# Side-chain replacements in a minibinder against an Apibacter muscae DUF493 protein

The target was a DUF493 family protein from Apibacter muscae.

Target sequence: MSNNEINSKDINNKNSEEFYDKLKIQLDESNTLPGKYMFKFIVPTESSKIAKIQKIFEFASPTFSMRDSKNNKYTSISVNIYAVDSTSIINYYKEVSLIEGVMML

Starting minibinder: QSVLEDFDGDFFVFRDAKYEIVGDELIITDAKTGELYAMLKLKDIAEFTKDDDSVTVYLKELQ

The predicted pose of the binder on its target:
Amino acid sequence: MSNNEINSKDINNKNSEEFYDKLKIQLDESNTLPGKYMFKFIVPTESSKIAKIQKIFEFASPTFSMRDSKNNKYTSISVNIYAVDSTSIINYYKEVSLIEGVMML
Amino acid sequence: QSVLEDFDGDFFVFRDAKYEIVGDELIITDAKTGELYAMLKLKDIAEFTKDDDSVTVYLKELQ
Repeated sequence: MSNNEINSKDINNKNSEEFYDKLKIQLDESNTLPGKYMFKFIVPTESSKIAKIQKIFEFASPTFSMRDSKNNKYTSISVNIYAVDSTSIINYYKEVSLIEGVMML
Repeated sequence: QSVLEDFDGDFFVFRDAKYEIVGDELIITDAKTGELYAMLKLKDIAEFTKDDDSVTVYLKELQ
């Protein structure tokens, strides 16, 4: 067994996976799922980034609400879905996190 | 969670919040409950400040 391999994976998990594990616990303890869930993202105003978010949620029957900032540099995107479980919510966050410049609120 | 009545694009203010830096990310949570308010990459913001009960995040000028 490689001790370094295990430690590296644990460190990487603490950088992001531990955070998602905490979020999953909070979602499960809320007892609101299955049910409505709203994501809110902020991205630089670029059609490619907005399109990527729309693509990620395309099969989730989403309702999108979008607003550009007053300085026209950022777009706020709210995505409302019916979420079946906390795992699906976490997976959506992980997919969106790959978009350069995305901020998750 | 943050409520942005006017979305100026310059900064966010998170009231009753604390922060933690995890790798290259700034994680903002409720100071009492730990509820997630925001997850931001440090490279995507200009700076952030903490006062007694708030975290303010300043956004970059997009060139």

Every structure, and the effect of every sequence change, came from computer prediction rather than measurement.

## The binder loops facing target Q26 and K70

The first mutant carried G34D, in a binder loop where the glycine backbone hydrogen-bonded to target Q26. The predicted effect on binding was neutral. D34 kept that bond and added a salt bridge to target K22, while binder L4 lost a backbone hydrogen bond to target R67. Surface salt bridges often gain little over contact with water, which may apply here. The starting design remained the template, the best design so far and the basis for the next mutant.

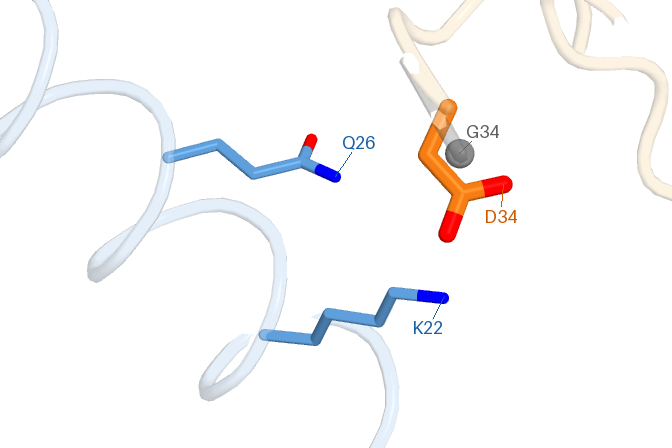
G34D beside target K22 and Q26, with the old side chain in gray, the new one in orange and target residues in blue. These views use one predicted model apiece and draw its polar contacts as dashes; some don't hold up in repeat predictions, and the text doesn't count them.

Next door, E35L replaced a glutamate that only grazed target Q26. The computed verdict on binding was strongly unfavorable. Leucine grazed Q26 too, but farther away binder D8 lost its backbone hydrogen bonds with target N71. The local contacts did not explain so large a drop, although the negative charge may have mattered.

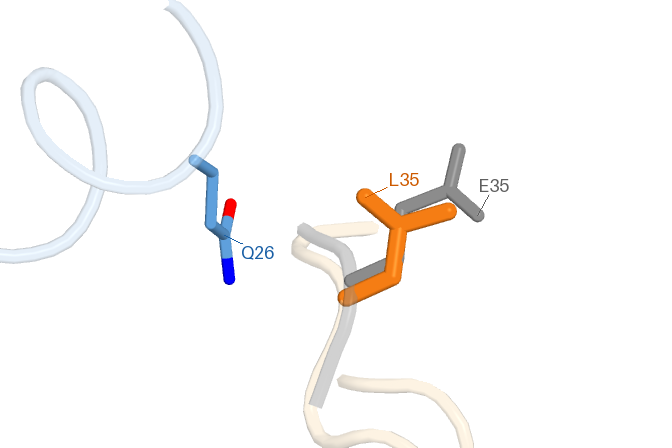
E35L beside target Q26.

E35R was then paired with D8N. In its own loop, binder D8 had formed a salt bridge with target K70 and backbone hydrogen bonds with target N71. Predicted binding went down sharply. N8 rested against K70 without a salt bridge and kept only part of the bonding to N71, while R35 stayed at the fringe of target Q26. Both replacements removed an acid near a lysine-bearing part of the target, so either could have contributed.

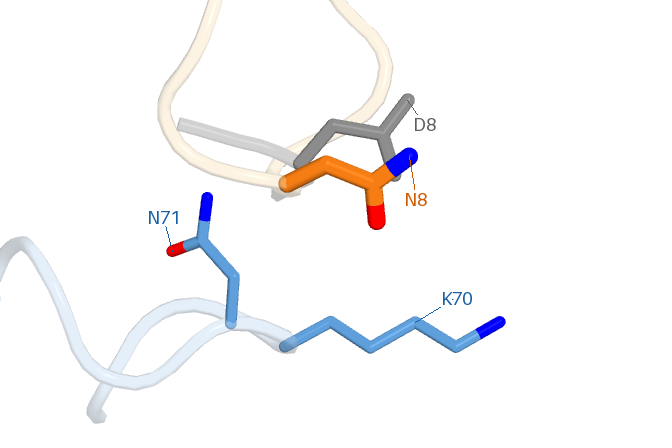
D8N near target K70 and N71, with the old binder laid onto the new pose.

## Around target Y74 and M104

F7L and L62P changed two binder loops. F7 had spread across target I42, D68, S69, Y74, T75 and S76 and shared a backbone hydrogen bond with target K70, while L62 lay against target P44, K73 and Y74. The modelled effect on binding was negative. P62 kept the same partners, but L7 reached only I42 and S76. Binder D8 lost its salt bridge to K70, and binder E5 gained one to target K40. Either the smaller side chain or proline's backbone constraint could have been responsible.

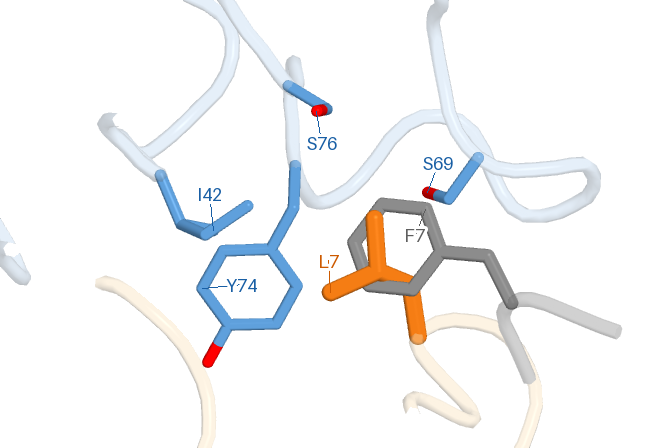
F7L near target I42, S69, Y74 and S76, with the old binder laid onto the new pose.

The next mutant combined M39Q with L62F, again changing the leucine beside target P44. Binder M39, on a strand, had nestled against target F19, Y20 and M104 and paired its backbone with M104. The predicted verdict was strongly unfavorable, and the complex could not be modelled reliably. A polar amide plausibly suited that hydrophobic patch poorly, though the bulkier F62 could not be excluded as a cause.

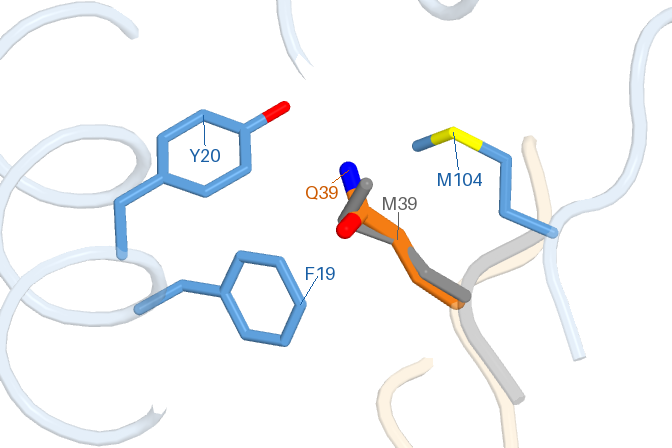
M39Q with target F19, Y20 and M104.

G34D returned, now with K60I. Both old loop residues had made hydrogen bonds through their backbones, G34 to target Q26 and K60 to target Y74. Computed binding went up. Both bonds survived, D34 showed no salt bridge this time, and binder L62 gained a backbone hydrogen bond to target K73. Since G34D alone had been neutral, K60I probably made the difference, by itself or through the pairing. Removing a positive charge near K73 may have helped. This mutant became the template.

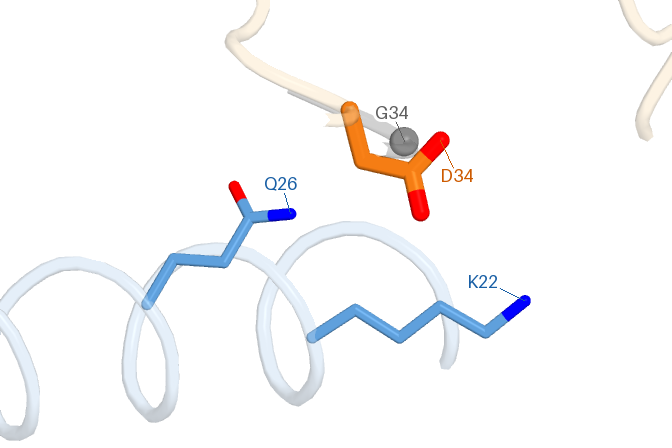
G34D beside target K22 and Q26.

## Target M103 and the surrounding contacts

L59F enlarged a binder strand residue that sat against target Y74 and M103. The predicted effect on binding was strongly negative. F59 touched the same partners, but binder F7, D8 and G9 lost backbone hydrogen bonds to target K70 and N71, even as D8 found a salt bridge to target R67. The ring may have been too bulky to let the binder sit as before.

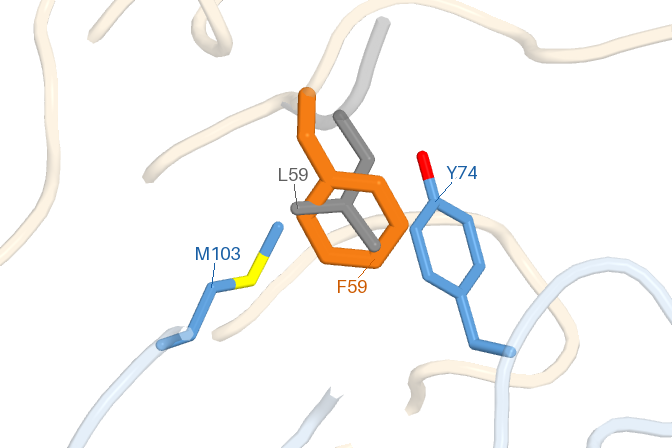
L59F against target Y74 and M103.

L4Y and L36F came together. Binder L4, on the first strand, had touched target K40 and L105 and hydrogen-bonded through its backbone to target R67. L36, in a loop, had leaned on target F19 and L23. The computed verdict was neutral. F36 extended its reach to target Y93, whereas Y4 held no lasting contact and backbone bonds to target K70 and N71 were lost. A gain at one site might have cancelled a loss at the other. Neither replacement was kept from this mutant.

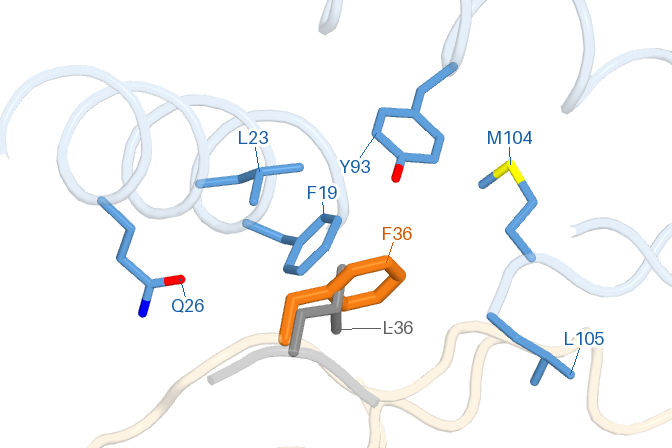
L36F among target F19, L23, Q26, Y93, M104 and L105.

L59E put an acid in place of the leucine lying against target Y74 and M103. Predicted binding fell steeply. E59 left M103 and only brushed Y74, while binder F12 and A38 picked up contact with M103. Charge was probably costly on this nonpolar surface. Together with L59F, this suggested a need for both hydrophobicity and moderate size.

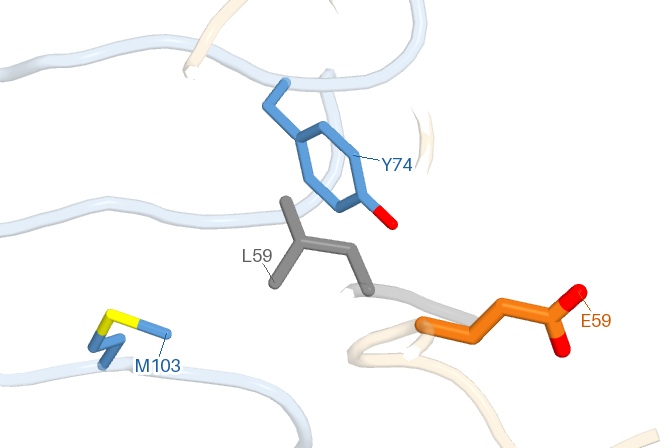
L59E near target Y74 and M103.

D8S and Y37V replaced the binder aspartate bonded to target K70 and N71 and a strand tyrosine that lightly touched target M104 and L105. The modelled effect was strongly negative. S8 made backbone hydrogen bonds with K70 and N71 but no salt bridge, and V37 only skimmed L105. Binder D34 also lost its bond to target Q26, and binder M39 its contact with target Y20. The missing charge fitted the result with D8N, but neither mutant isolated position 8.

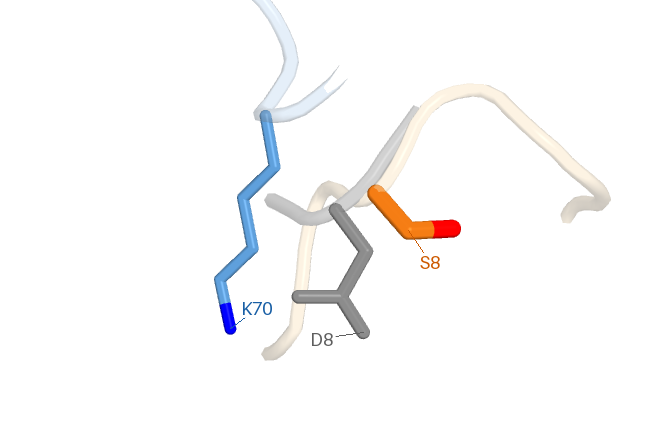
D8S beside target K70.

## The binder's N-terminal strands and loop

L4M and F12R altered two binder strands, where L4 had contacted target K40, R67 and L105 and F12 had covered target I42. The predicted verdict was strongly unfavorable, and no dependable binding pose emerged. Methionine resembles leucine, so the likelier cause was a charged arginine facing hydrophobic I42, although the two were not tested separately.

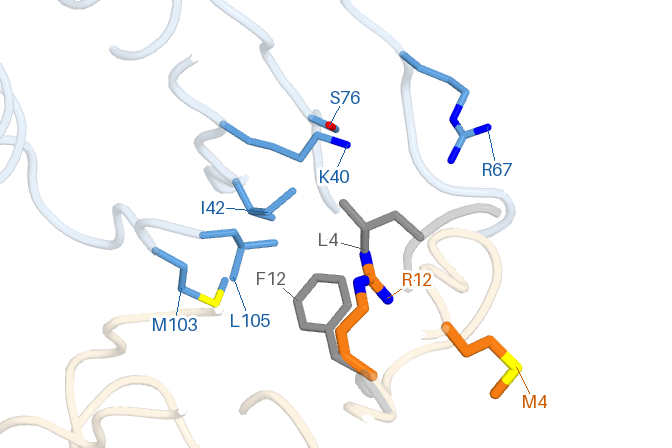
L4M and F12R near target K40, I42, R67 and L105, with the mutant laid onto the earlier design's pose.

F7S and D34E changed the binder ring spanning target I42, R67 to S69 and Y74 to S76, and the aspartate whose backbone bonded to target Q26. Computed binding dropped sharply, and the binder's placement was again uncertain. A small, polar serine probably left I42 uncovered. D34E was chemically milder, but its share was unknown.

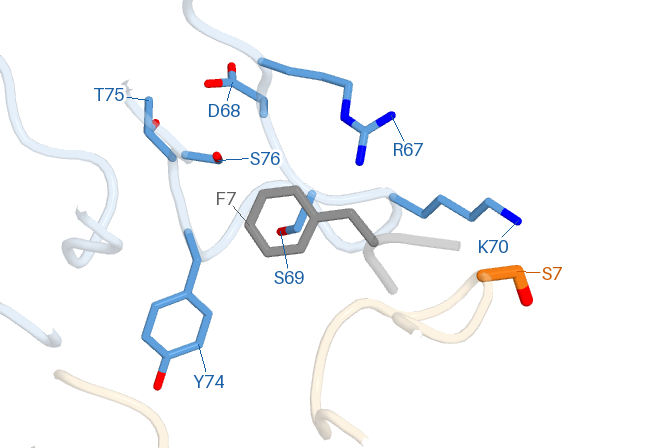
F7S near target R67 to K70 and Y74 to S76, with the mutant laid onto the earlier design's pose.

S2I and E5D both lay on the binder's first strand. S2 had no consistent partner, and E5 just reached target R67. The predicted effect on binding was strongly negative. Neither new residue engaged the target, and binder residues 7 to 9 lost backbone hydrogen bonds to target K70 and N71. The edited sites' own contacts offered little explanation, though the strand may have helped position the following loop.

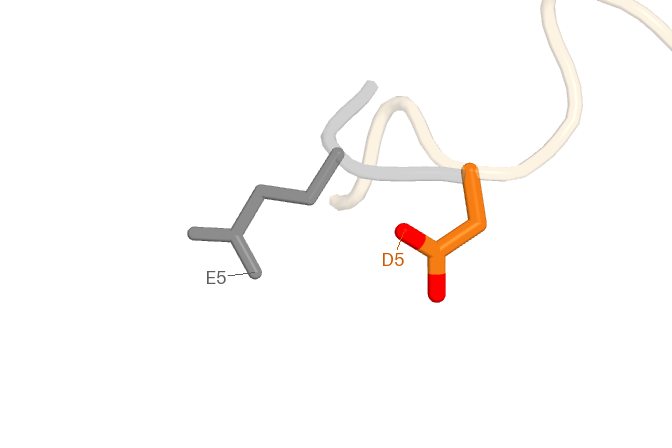
E5D, with the old binder laid onto the new pose and no target residue close enough to draw.

E5K and E20Q replaced two binder strand glutamates that had only glancing contact with target R67 and K22, respectively. The computed verdict was strongly unfavorable. Both contacts faded, and backbone pairing with target K70 and N71 was lost, although binder D8 gained a salt bridge to R67. A more positive binder may have suited these basic residues poorly, but charge could not explain the preceding mutant, in which position 5 stayed acidic.

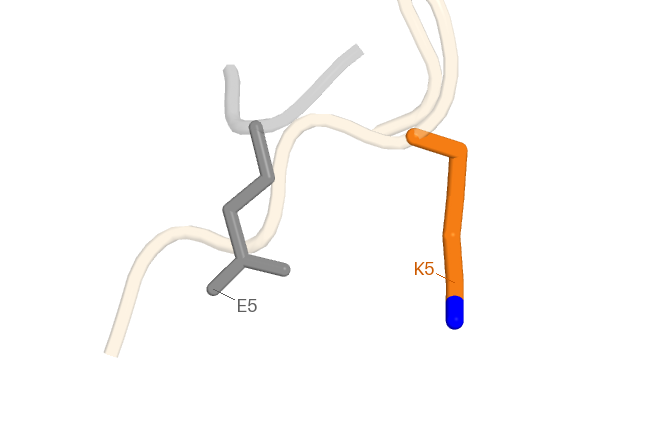
E5K, with the old binder laid onto the new pose and no target residue close enough to draw.

## The surfaces at target F19, I42 and P44

L36F was next tried alone, replacing the binder leucine against target F19 and L23. Predicted binding went up. F36 kept both partners, reached target Y93 and added a backbone hydrogen bond to target Q26. The larger ring probably covered this hydrophobic helical surface more fully, and the result implied that L4Y had masked the benefit earlier. This mutant became the template.

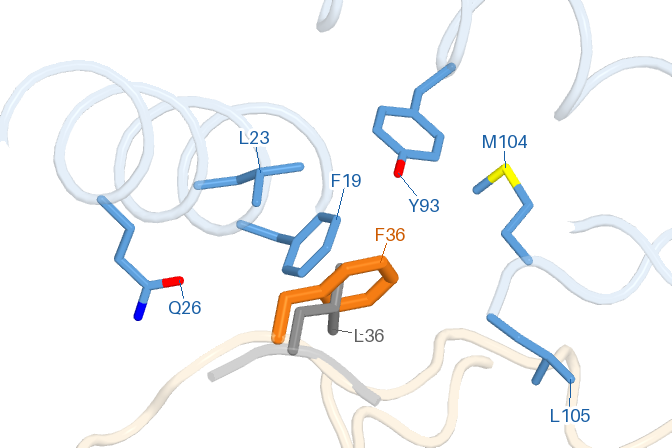
L36F among target F19, L23, Q26, Y93, M104 and L105.

F7L was then combined with Y37M. Binder F7 had lain broadly over target I42 and the stretch around S69 and Y74, while Y37 sat at the edge of target M104 and L105. The modelled effect on binding was positive. L7 touched just I42 and Y74, and M37 remained peripheral. Binder E5 gained a salt bridge to target K40 and contact with L105, while binder D8 gained a hydrogen bond to the backbone of target K70 and lost some backbone bonding to target N71. The E5 bridge had also appeared in the earlier F7L mutant, suggesting that leucine let this segment settle differently. Neither replacement could take sole credit, and both entered the template.

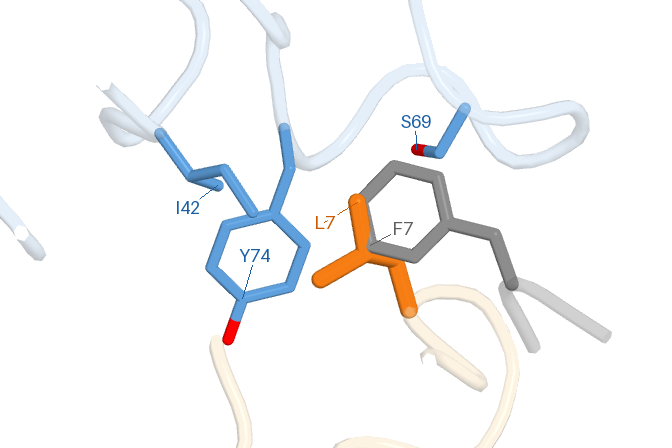
F7L near target I42, S69 and Y74, with the old binder laid onto the new pose.

G9N and L40M replaced a binder loop glycine that now had no regular partner and a strand leucine resting on target M103. The predicted verdict was strongly unfavorable. N9 brushed target N71 and M40 still met M103, but binder E5 lost its hold on target K40 and L105. The loop may have needed glycine's flexibility, or methionine may have fitted less snugly.

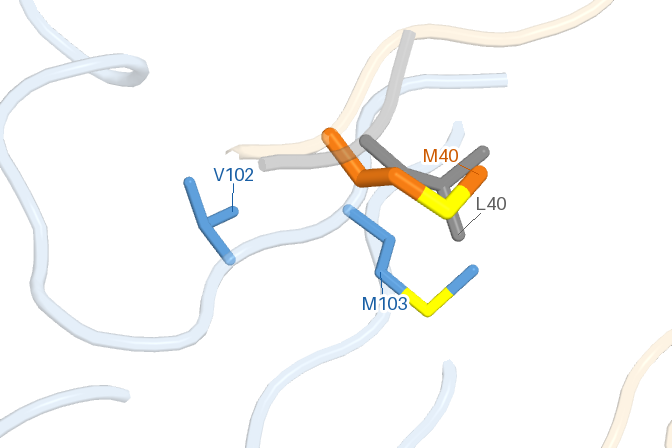
L40M beside target V102 and M103.

I27V and L62P changed a binder strand residue touching target F19 and the leucine against target P44, K73 and Y74. Computed binding went down. Both new residues kept their partners, and binder E5 lost contact with target L105, which explained little. Both mutants containing L62P had declined, casting suspicion on proline, though the shorter V27 could also have contributed.

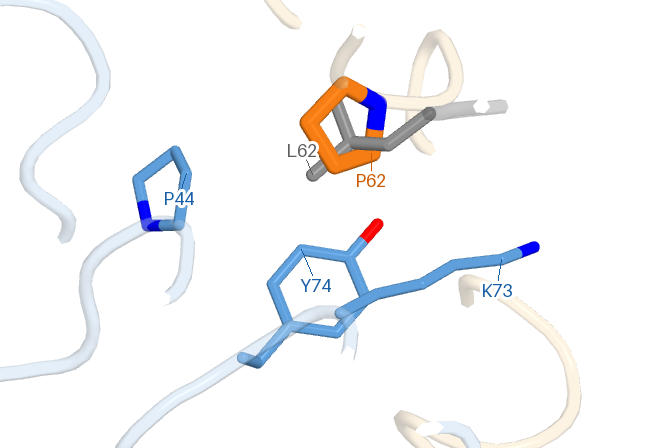
L62P against target P44, K73 and Y74.

## The resulting interface

The best design carried F7L, G34D, L36F, Y37M and K60I. It was predicted to bind far better than the starting design, with a confidently modelled interface.

Final minibinder: QSVLEDLDGDFFVFRDAKYEIVGDELIITDAKTDEFMAMLKLKDIAEFTKDDDSVTVYLIELQ

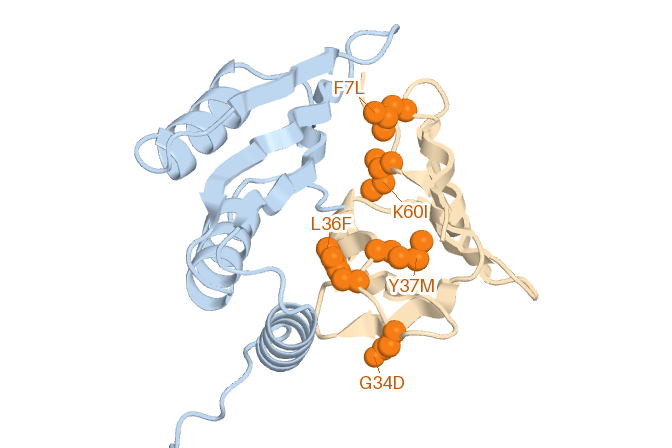
The whole final complex, with the target in pale blue, the binder in pale orange and side chains that differ from the start as orange spheres.

The predictions favored a hydrophobic center on this target. Binder M39 lay against target F19 and M104 and paired with the M104 backbone, binder F12 covered target I42, M103 and L105, and binder L40 met M103. Position 59 did best with leucine against target Y74 and M103. Position 36 benefited from phenylalanine, although only its contact with target F19 persisted in the final model. Leucine or phenylalanine could serve at position 7, beside target I42, and leucine remained the preferred choice at 62.

Around that center, the predictions favored an acidic rim: binder E5 by target K40, D8 by target K70 and N71, and D10 by target K73. They also favored keeping binder E35 despite its slight contact, and isoleucine over lysine at 60, at least alongside D34.

They argued against an aromatic ring or an acid at binder position 59, and against leucine or arginine at 35. On the weaker evidence of paired replacements, they also disfavored polar or charged side chains at 7, 12 and 39, tyrosine at 4, proline at 62, and giving up E5, D8 or G9.